# Reviewing a minibinder against a single-stranded DNA-binding protein

The target is the single-stranded DNA-binding protein of Holdemanella porci.

Target sequence: MINRVILVGRLTKNPEIRKTPNGASICKFTLAVSRKVKAQGQPDADFISCVAWNKTADLMYQYLKKGSLIGIDGRLQTGKFTNNNGETIYTCDVMVESLQFLDKKEEAQNNDVNQEREMSYSEGGYPQW

Starting minibinder: ETLAERLAGMSPEELARQWMYYLMYAGDDPSIRRLFEEAFRRHGVSPEEIKRLLDDFMPRMAQ

Co-folded model of the target and the binder:
């Protein structure tokens, strides 16, 4: 049966990556997709839950940040899981099959994937006491 | 019904699916990881079989 989702939008947060016990990468993210018609009392965008895996997840973590513009092609997948409180959480995610970077960044060919993403402002050029 | 009670009633395939969803939505919490590992152990599922079950979830996602 037909199940296809094609979206263009911006990341709402910096990408975070998680590793499964079998070594796969997961990037769960929210895509903000602007609405064509803005309605009073309604949000200006739809916020779509998406999941990327492995190479796609790694590339997102390496090259994207909050506000990055991407195109995705994937499928809707529903599911459910039980949270820490024993509650059933029903889910609906776009499972990403392909991703296109839509921001122009001509210099970002060799980002160091081993570079720590954690902030080190306290270690930067700020004075020590 | 607690999470541990819910997991106890699941098949190994459903456990793997639930663990993948947990990783997607809730993150890698050591106490939750331990609950899943215990549930798999009760089914007699080896670490290698757990890995295979998790891998089976993913190939469908990569298509």

Every structure and binding outcome here is predicted by computer, not measured.

## The binder's N-terminal end

Round 1 makes the edit R6->F in helix 1, where the arginine rests against the target's T82. Predicted binding is weaker. The model cannot place this variant with confidence, so no contacts are available to explain the loss.

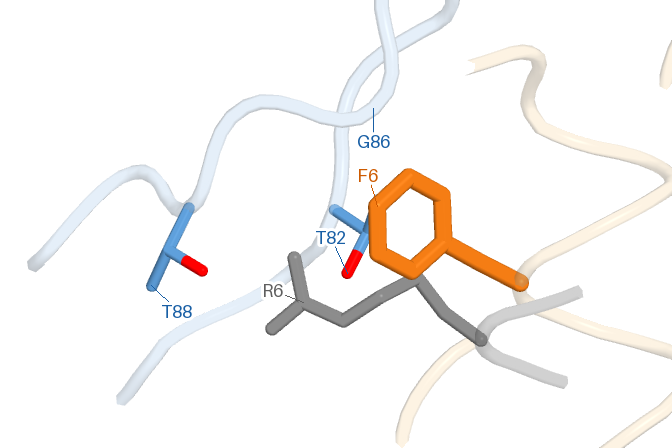
R6->F near target T82, G86 and T88, with the old side chain gray, the new one orange and target residues blue. The close-ups each come from a single predicted structure, whose polar contacts are dashed; a bond that most other predictions lack is treated as absent in the text.

Round 2 tries E1->Q, at a terminal residue that grazes the target's N85 and G86. Computed binding goes up, and this design becomes the incumbent. Q1 holds no lasting contact, so the interface does not explain the gain.

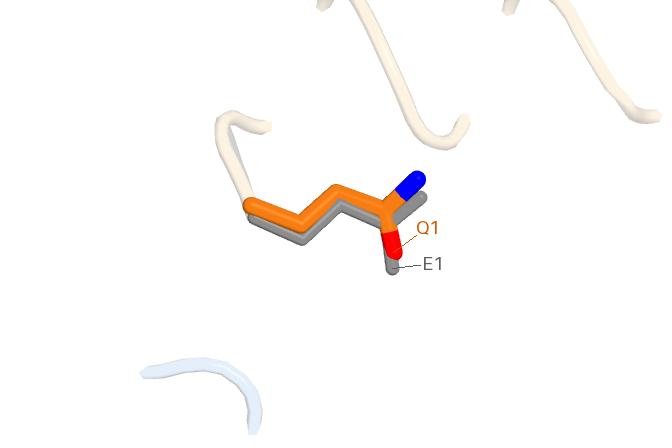
E1->Q, with the old binder laid onto the new pose and no target residue close enough to draw.

## Helix 2 and the target's strands

Round 3 combines Y25->H/A26->W/R60->Y. Y25 lies against target K28, F81 and T91 and hydrogen-bonds to D93, A26 brushes target R18, and R60 has no steady partner. The variant underperforms in silico. H25 keeps the D93 bond, but W26 takes its place on target F81 and also reaches I89. The bulky indole may shift the helix, though no edit is isolated.

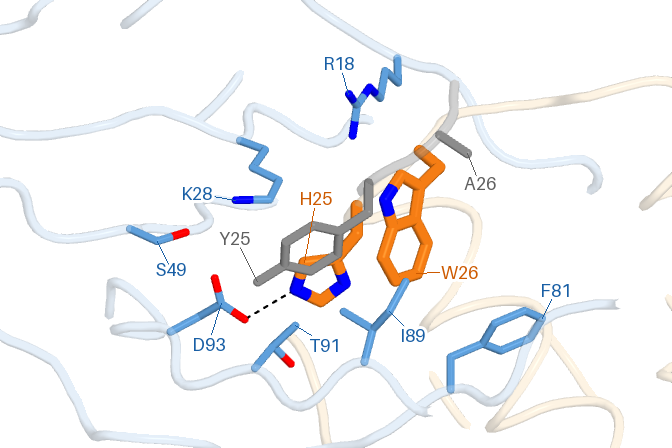
Y25->H/A26->W among target R18, K28, F81, I89, T91 and D93.

In round 4, the edits are Q18->K/M24->I/P30->Y. Q18 bonds to the backbone of target K80 and T82, M24 sits on target I26, V51 and W53, and P30 is off the interface. The modelled interaction gets weaker. I24 keeps most of the methionine's partners, while K18 only skims target F81, making its lost hydrogen bonds a plausible cause.

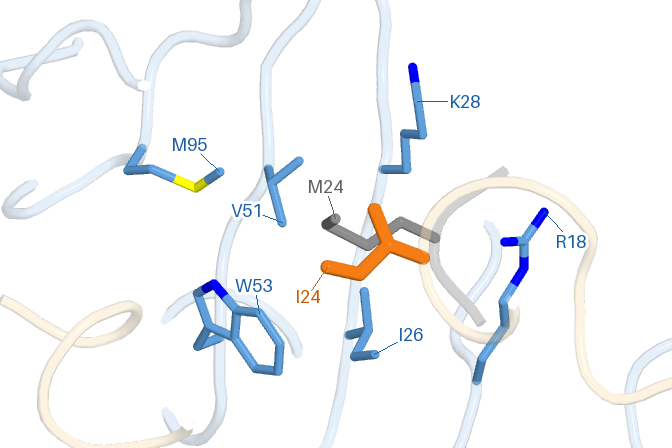
M24->I beside target I26, V51 and W53.

Round 5 changes that backbone-bonding glutamine alone, with Q18->R. Predicted binding is much weaker. The arginine hardly reaches target T82, and both bonds vanish. An amide can donate and accept hydrogen bonds, which probably suits an exposed strand edge better than a long, charged donor does.

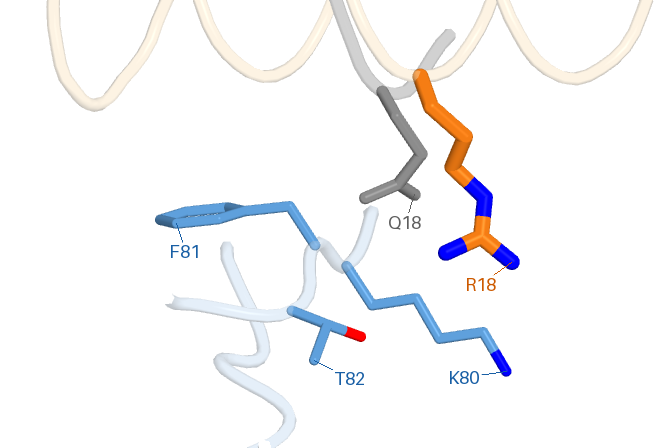
Q18->R beside target K80, F81 and T82.

Round 6 tests L23->F. The leucine touches target T20, and its backbone bonds to target R18. The variant outperforms in silico and takes over as incumbent. F23 keeps that bond and spreads across target R18, K19, T20, P21 and I26, so the broad ring seems to cover surface that leucine leaves open.

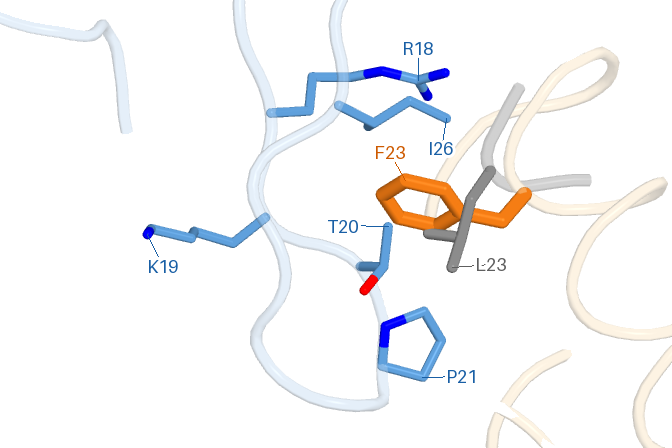
L23->F against target R18, K19, T20, P21 and I26.

Round 7 brings Q18->N/M24->I/Y25->H. Going in, Q18 bonds to the target's K80 backbone, M24 contacts target I26, K28 and V51, and Y25 bonds to target D93. Computed binding rises, and all three edits are kept. N18 bonds to both the backbone and side chain of target T82, I24 reaches target W53, and H25 preserves the D93 bond. The shorter amide may fit the strand better, but credit belongs to the set. I24 and H25 each appeared in a weaker design earlier, a reminder that companion edits matter.

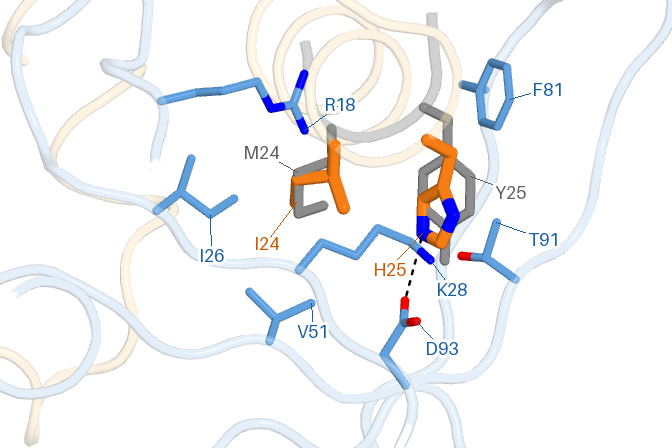
M24->I/Y25->H near target I26, K28, V51, F81 and D93.

## Helix 2 together with the outer contacts

Round 8 applies Y21->R/I24->V/F57->W. Y21 bonds to target Q77 and the T78 backbone, I24 meets target I26, K28 and W53, and F57, in helix 4, also leans on W53. By the model, this design is far less likely to bind. R21 stays on target G79 through F81 without those bonds, V24 trades target K28 for V51, and W57 loses steady contact. Any of these could contribute.

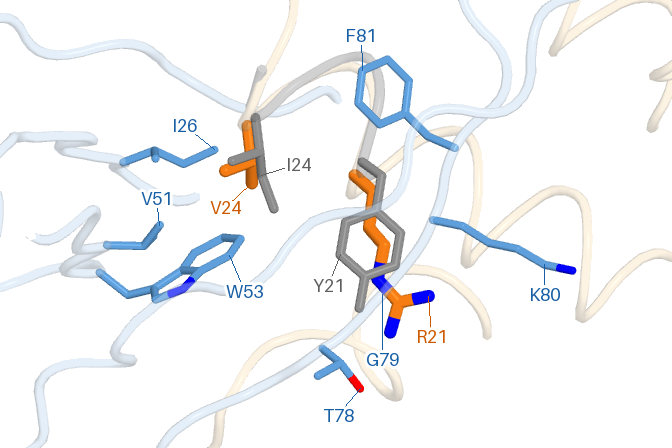
Y21->R/I24->V near target I26, V51, W53 and T78 through F81.

Round 9 introduces N18->Q/Y22->R/I24->Y/Q63->R. N18 bonds to target T82 and Y22 to target N84, I24 occupies the patch around target I26, and Q63 grazes target N54 and K55. Computed binding drops sharply. Q18 keeps only the backbone bond to T82, while R22 retains the N84 bond. Y24 reaches target D93 and M95 but loses W53 and its backbone bond to target R18, suggesting that the ring is too large here.

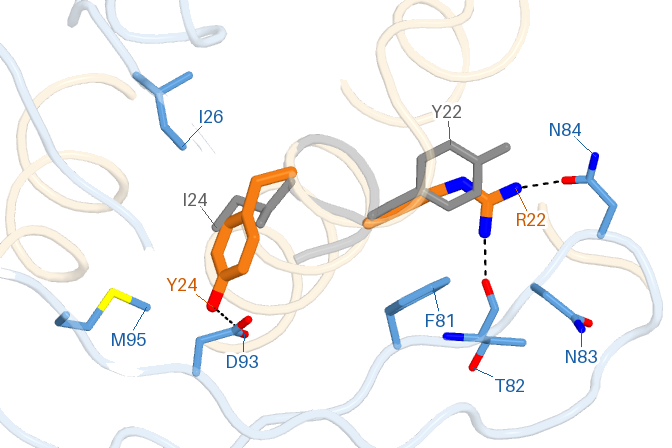
Y22->R/I24->Y near target I26, F81, N84, D93 and M95.

Round 10 joins Y21->R/E37->L/P47->A/K51->Q. Y21 bonds to target Q77 and T78, K51 just brushes target N22, and E37 and P47 have no stable contacts. The modelled interaction gets stronger, making this the incumbent. R21 keeps the T78 backbone bond this time, and Q51 settles on N22 and bonds to its backbone. That added grip may help, although the distant edits could also act through the binder's fold.

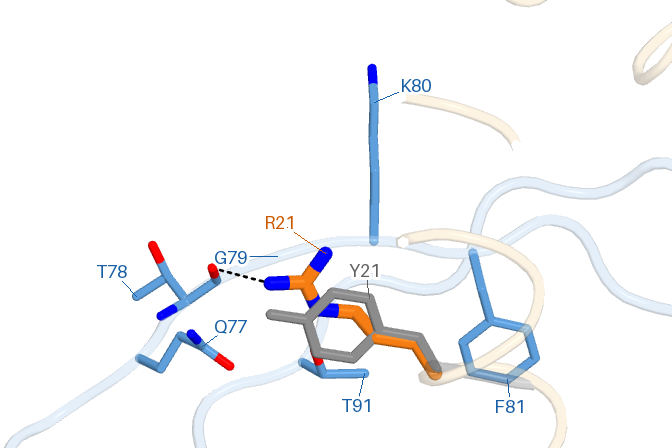
Y21->R along target Q77 through F81 and T91.

Round 11 is N18->T, replacing an asparagine that touches target F81 and bonds to the T82 backbone. The variant underperforms badly in silico. T18 makes no steady contact, and the binder's R6 and R21 lose their bonds to target T88 and T78. Threonine is probably too short to anchor this edge.

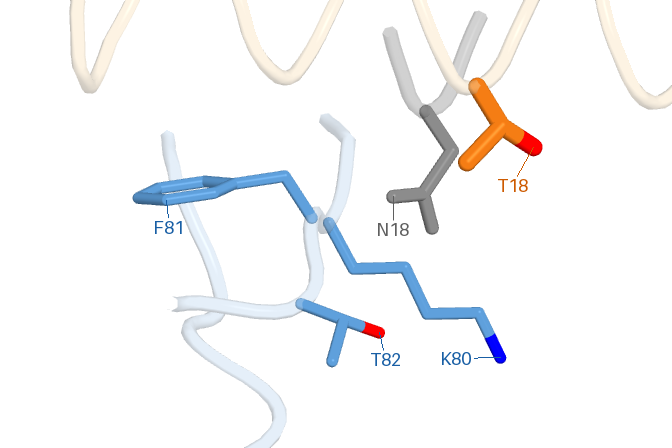
N18->T beside target K80, F81 and T82.

Round 12 carries L3->I/R6->N/Y22->W/M58->L. L3 and R6 lie on target T82, with R6 also bonding to G86 and T88. Y22 bonds to target N84, and M58 covers target A24 and W53. Predicted binding is far weaker. L58 keeps its partners, but I3 moves to target N83, N6 bonds only to T82, and W22 packs without the N84 bond. The binder's N18 also loses its hold, so a disturbed polar network is a likely explanation.

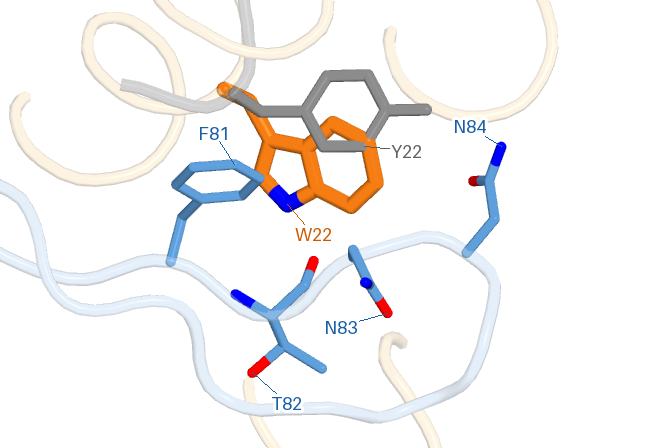
Y22->W against target F81 through N84.

Round 13 pairs three reversions with a new edit: R21->Y/I24->M/H25->Y/M58->E. The outgoing residues contact, respectively, target T78 through F81; I26, K28 and W53; K28, F81, T91 and D93; and A24 and W53. Computed binding goes down. Both tyrosines make hydrogen bonds, but M24 misses target W53, and E58 gives up target A24 while bonding to N54. Poorer nonpolar cover around W53 may be the cost.

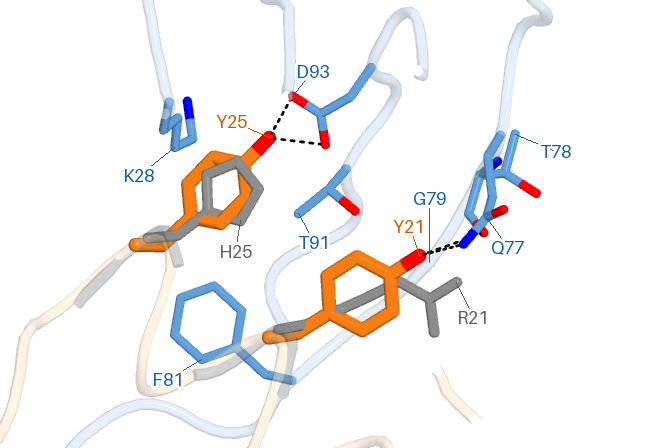
R21->Y/H25->Y near target K28, Q77, T78, F81 and D93.

Round 14 makes L3->V/Y22->L/F23->I/F57->P. L3 touches target T82, Y22 bonds to target N84, F23 spans target R18 through P21, and F57 rests on target W53 and M95. The modelled interaction weakens greatly. V3 makes only glancing contacts, L22 lacks the N84 bond, I23 packs only on target P21, and P57 meets the target's terminal W129 instead. Removing three aromatic rings probably strips away too much packing, and proline may distort helix 4.

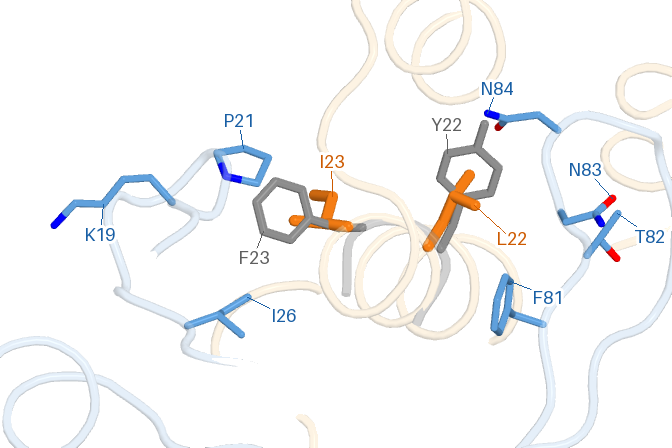
Y22->L/F23->I near target K19, P21 and F81 through N84.

## Around the target's W53, N22 and N84

Round 15 isolates F57->M, at the ring lying on target W53 and M95. The design is less likely to bind, by the model. M57 finds no lasting partner, suggesting that a flexible chain cannot replace the phenyl ring's fit.

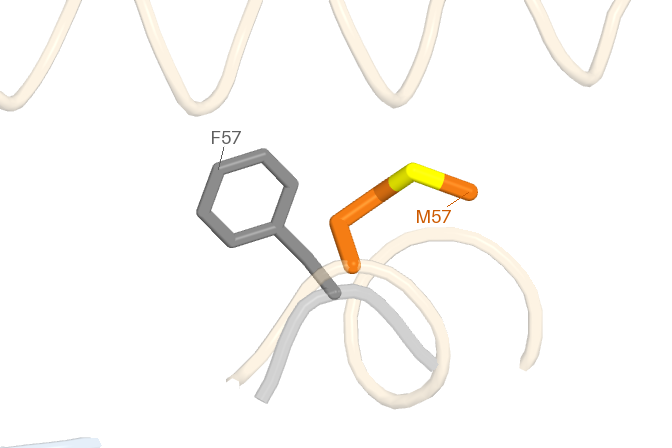
F57->M, with the old binder laid onto the new pose and no target residue near enough to draw.

Round 16 tries R21->Y/Q51->K/L54->M/M61->E. R21 bonds to the backbone of target T78 and Q51 to that of target N22, while L54 touches target P21 and N22, and M61 touches target E97. Predicted binding is about the same, and the incumbent stays. Y21 adds a bond to target Q77, M54 keeps its partners, K51 loses the N22 bond, and E61 sits near the like-charged E97. These effects may cancel, or each may be small.

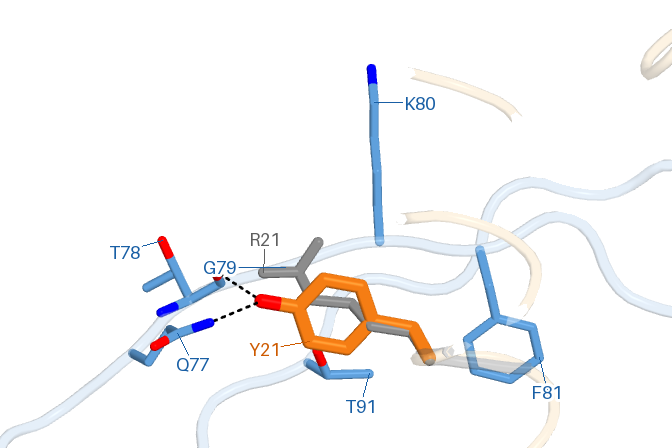
R21->Y beside target Q77 through F81 and T91.

Round 17 tests M20->L, where the methionine bridges target T20 and W53. Computed binding falls steeply. L20 touches only T20, and the binder's F57 comes off target W53 and M95. Methionine's unbranched reach appears to hold this nonpolar cluster together.

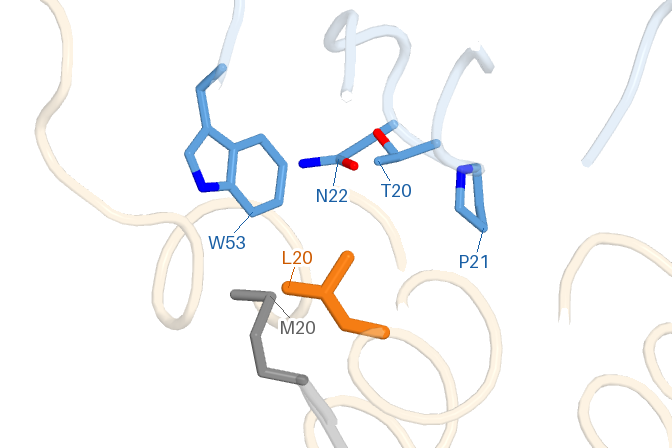
M20->L near target T20, P21, N22 and W53.

Round 18 combines L3->M/Y22->H/F57->K. L3 contacts target T82, Y22 lies on target F81, N83 and N84, and F57 covers target W53 and M95. The variant underperforms by a wide margin in silico. M3 shifts to N84, H22 keeps its N84 bond but packs only on F81, and K57 has no steady contact. Reduced aromatic packing is a plausible cause, though the edits cannot be separated.

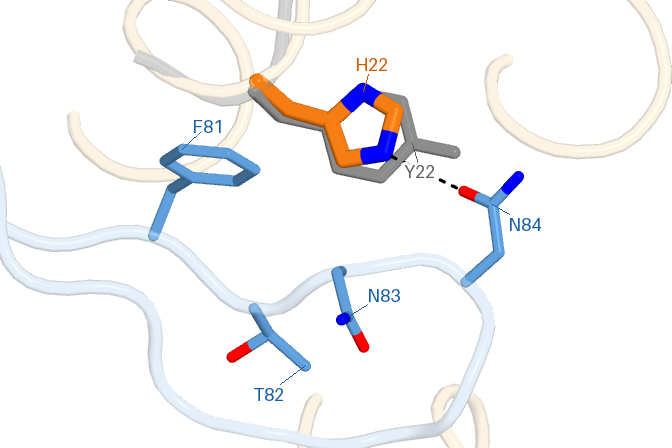
Y22->H beside target F81 through N84.

## What the predictions favor

The best design is the round 10 incumbent, carrying E1->Q/Q18->N/Y21->R/L23->F/M24->I/Y25->H/E37->L/P47->A/K51->Q. Its interface is modelled confidently, and its predicted binding is far stronger than the starting design's.

Final sequence: QTLAERLAGMSPEELARNWMRYFIHAGDDPSIRRLFLEAFRRHGVSAEEIQRLLDDFMPRMAQ

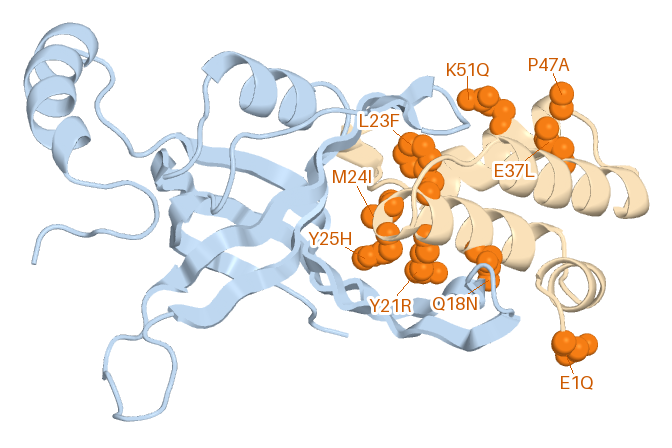
The final complex, with the target pale blue, the binder pale orange and side chains that differ from the start as orange spheres.

Helix 2 carries most of the interface. The predictions favor an amide at binder position 18 for the target's T82 backbone, methionine at 20 to bridge target T20 and W53, and phenylalanine at 23 over target R18 through P21. Outside that helix, they favor phenylalanine at 57 against target W53 and arginine at 6 near target T82. Single edits support each of these choices.

Combined edits give softer guidance: tyrosine at binder position 22 for target F81 and N84, a medium-sized nonpolar residue at 24, and histidine or tyrosine at 25 to bond with target D93. Position 21 appears to accept arginine or tyrosine, and glutamine at 51 offers a bond to target N22.

The model argues against a long basic residue or threonine at binder position 18, leucine at 20 and phenylalanine at 6. Every design that replaces Y22 or F57 also has weaker predicted binding, so both rings are best kept.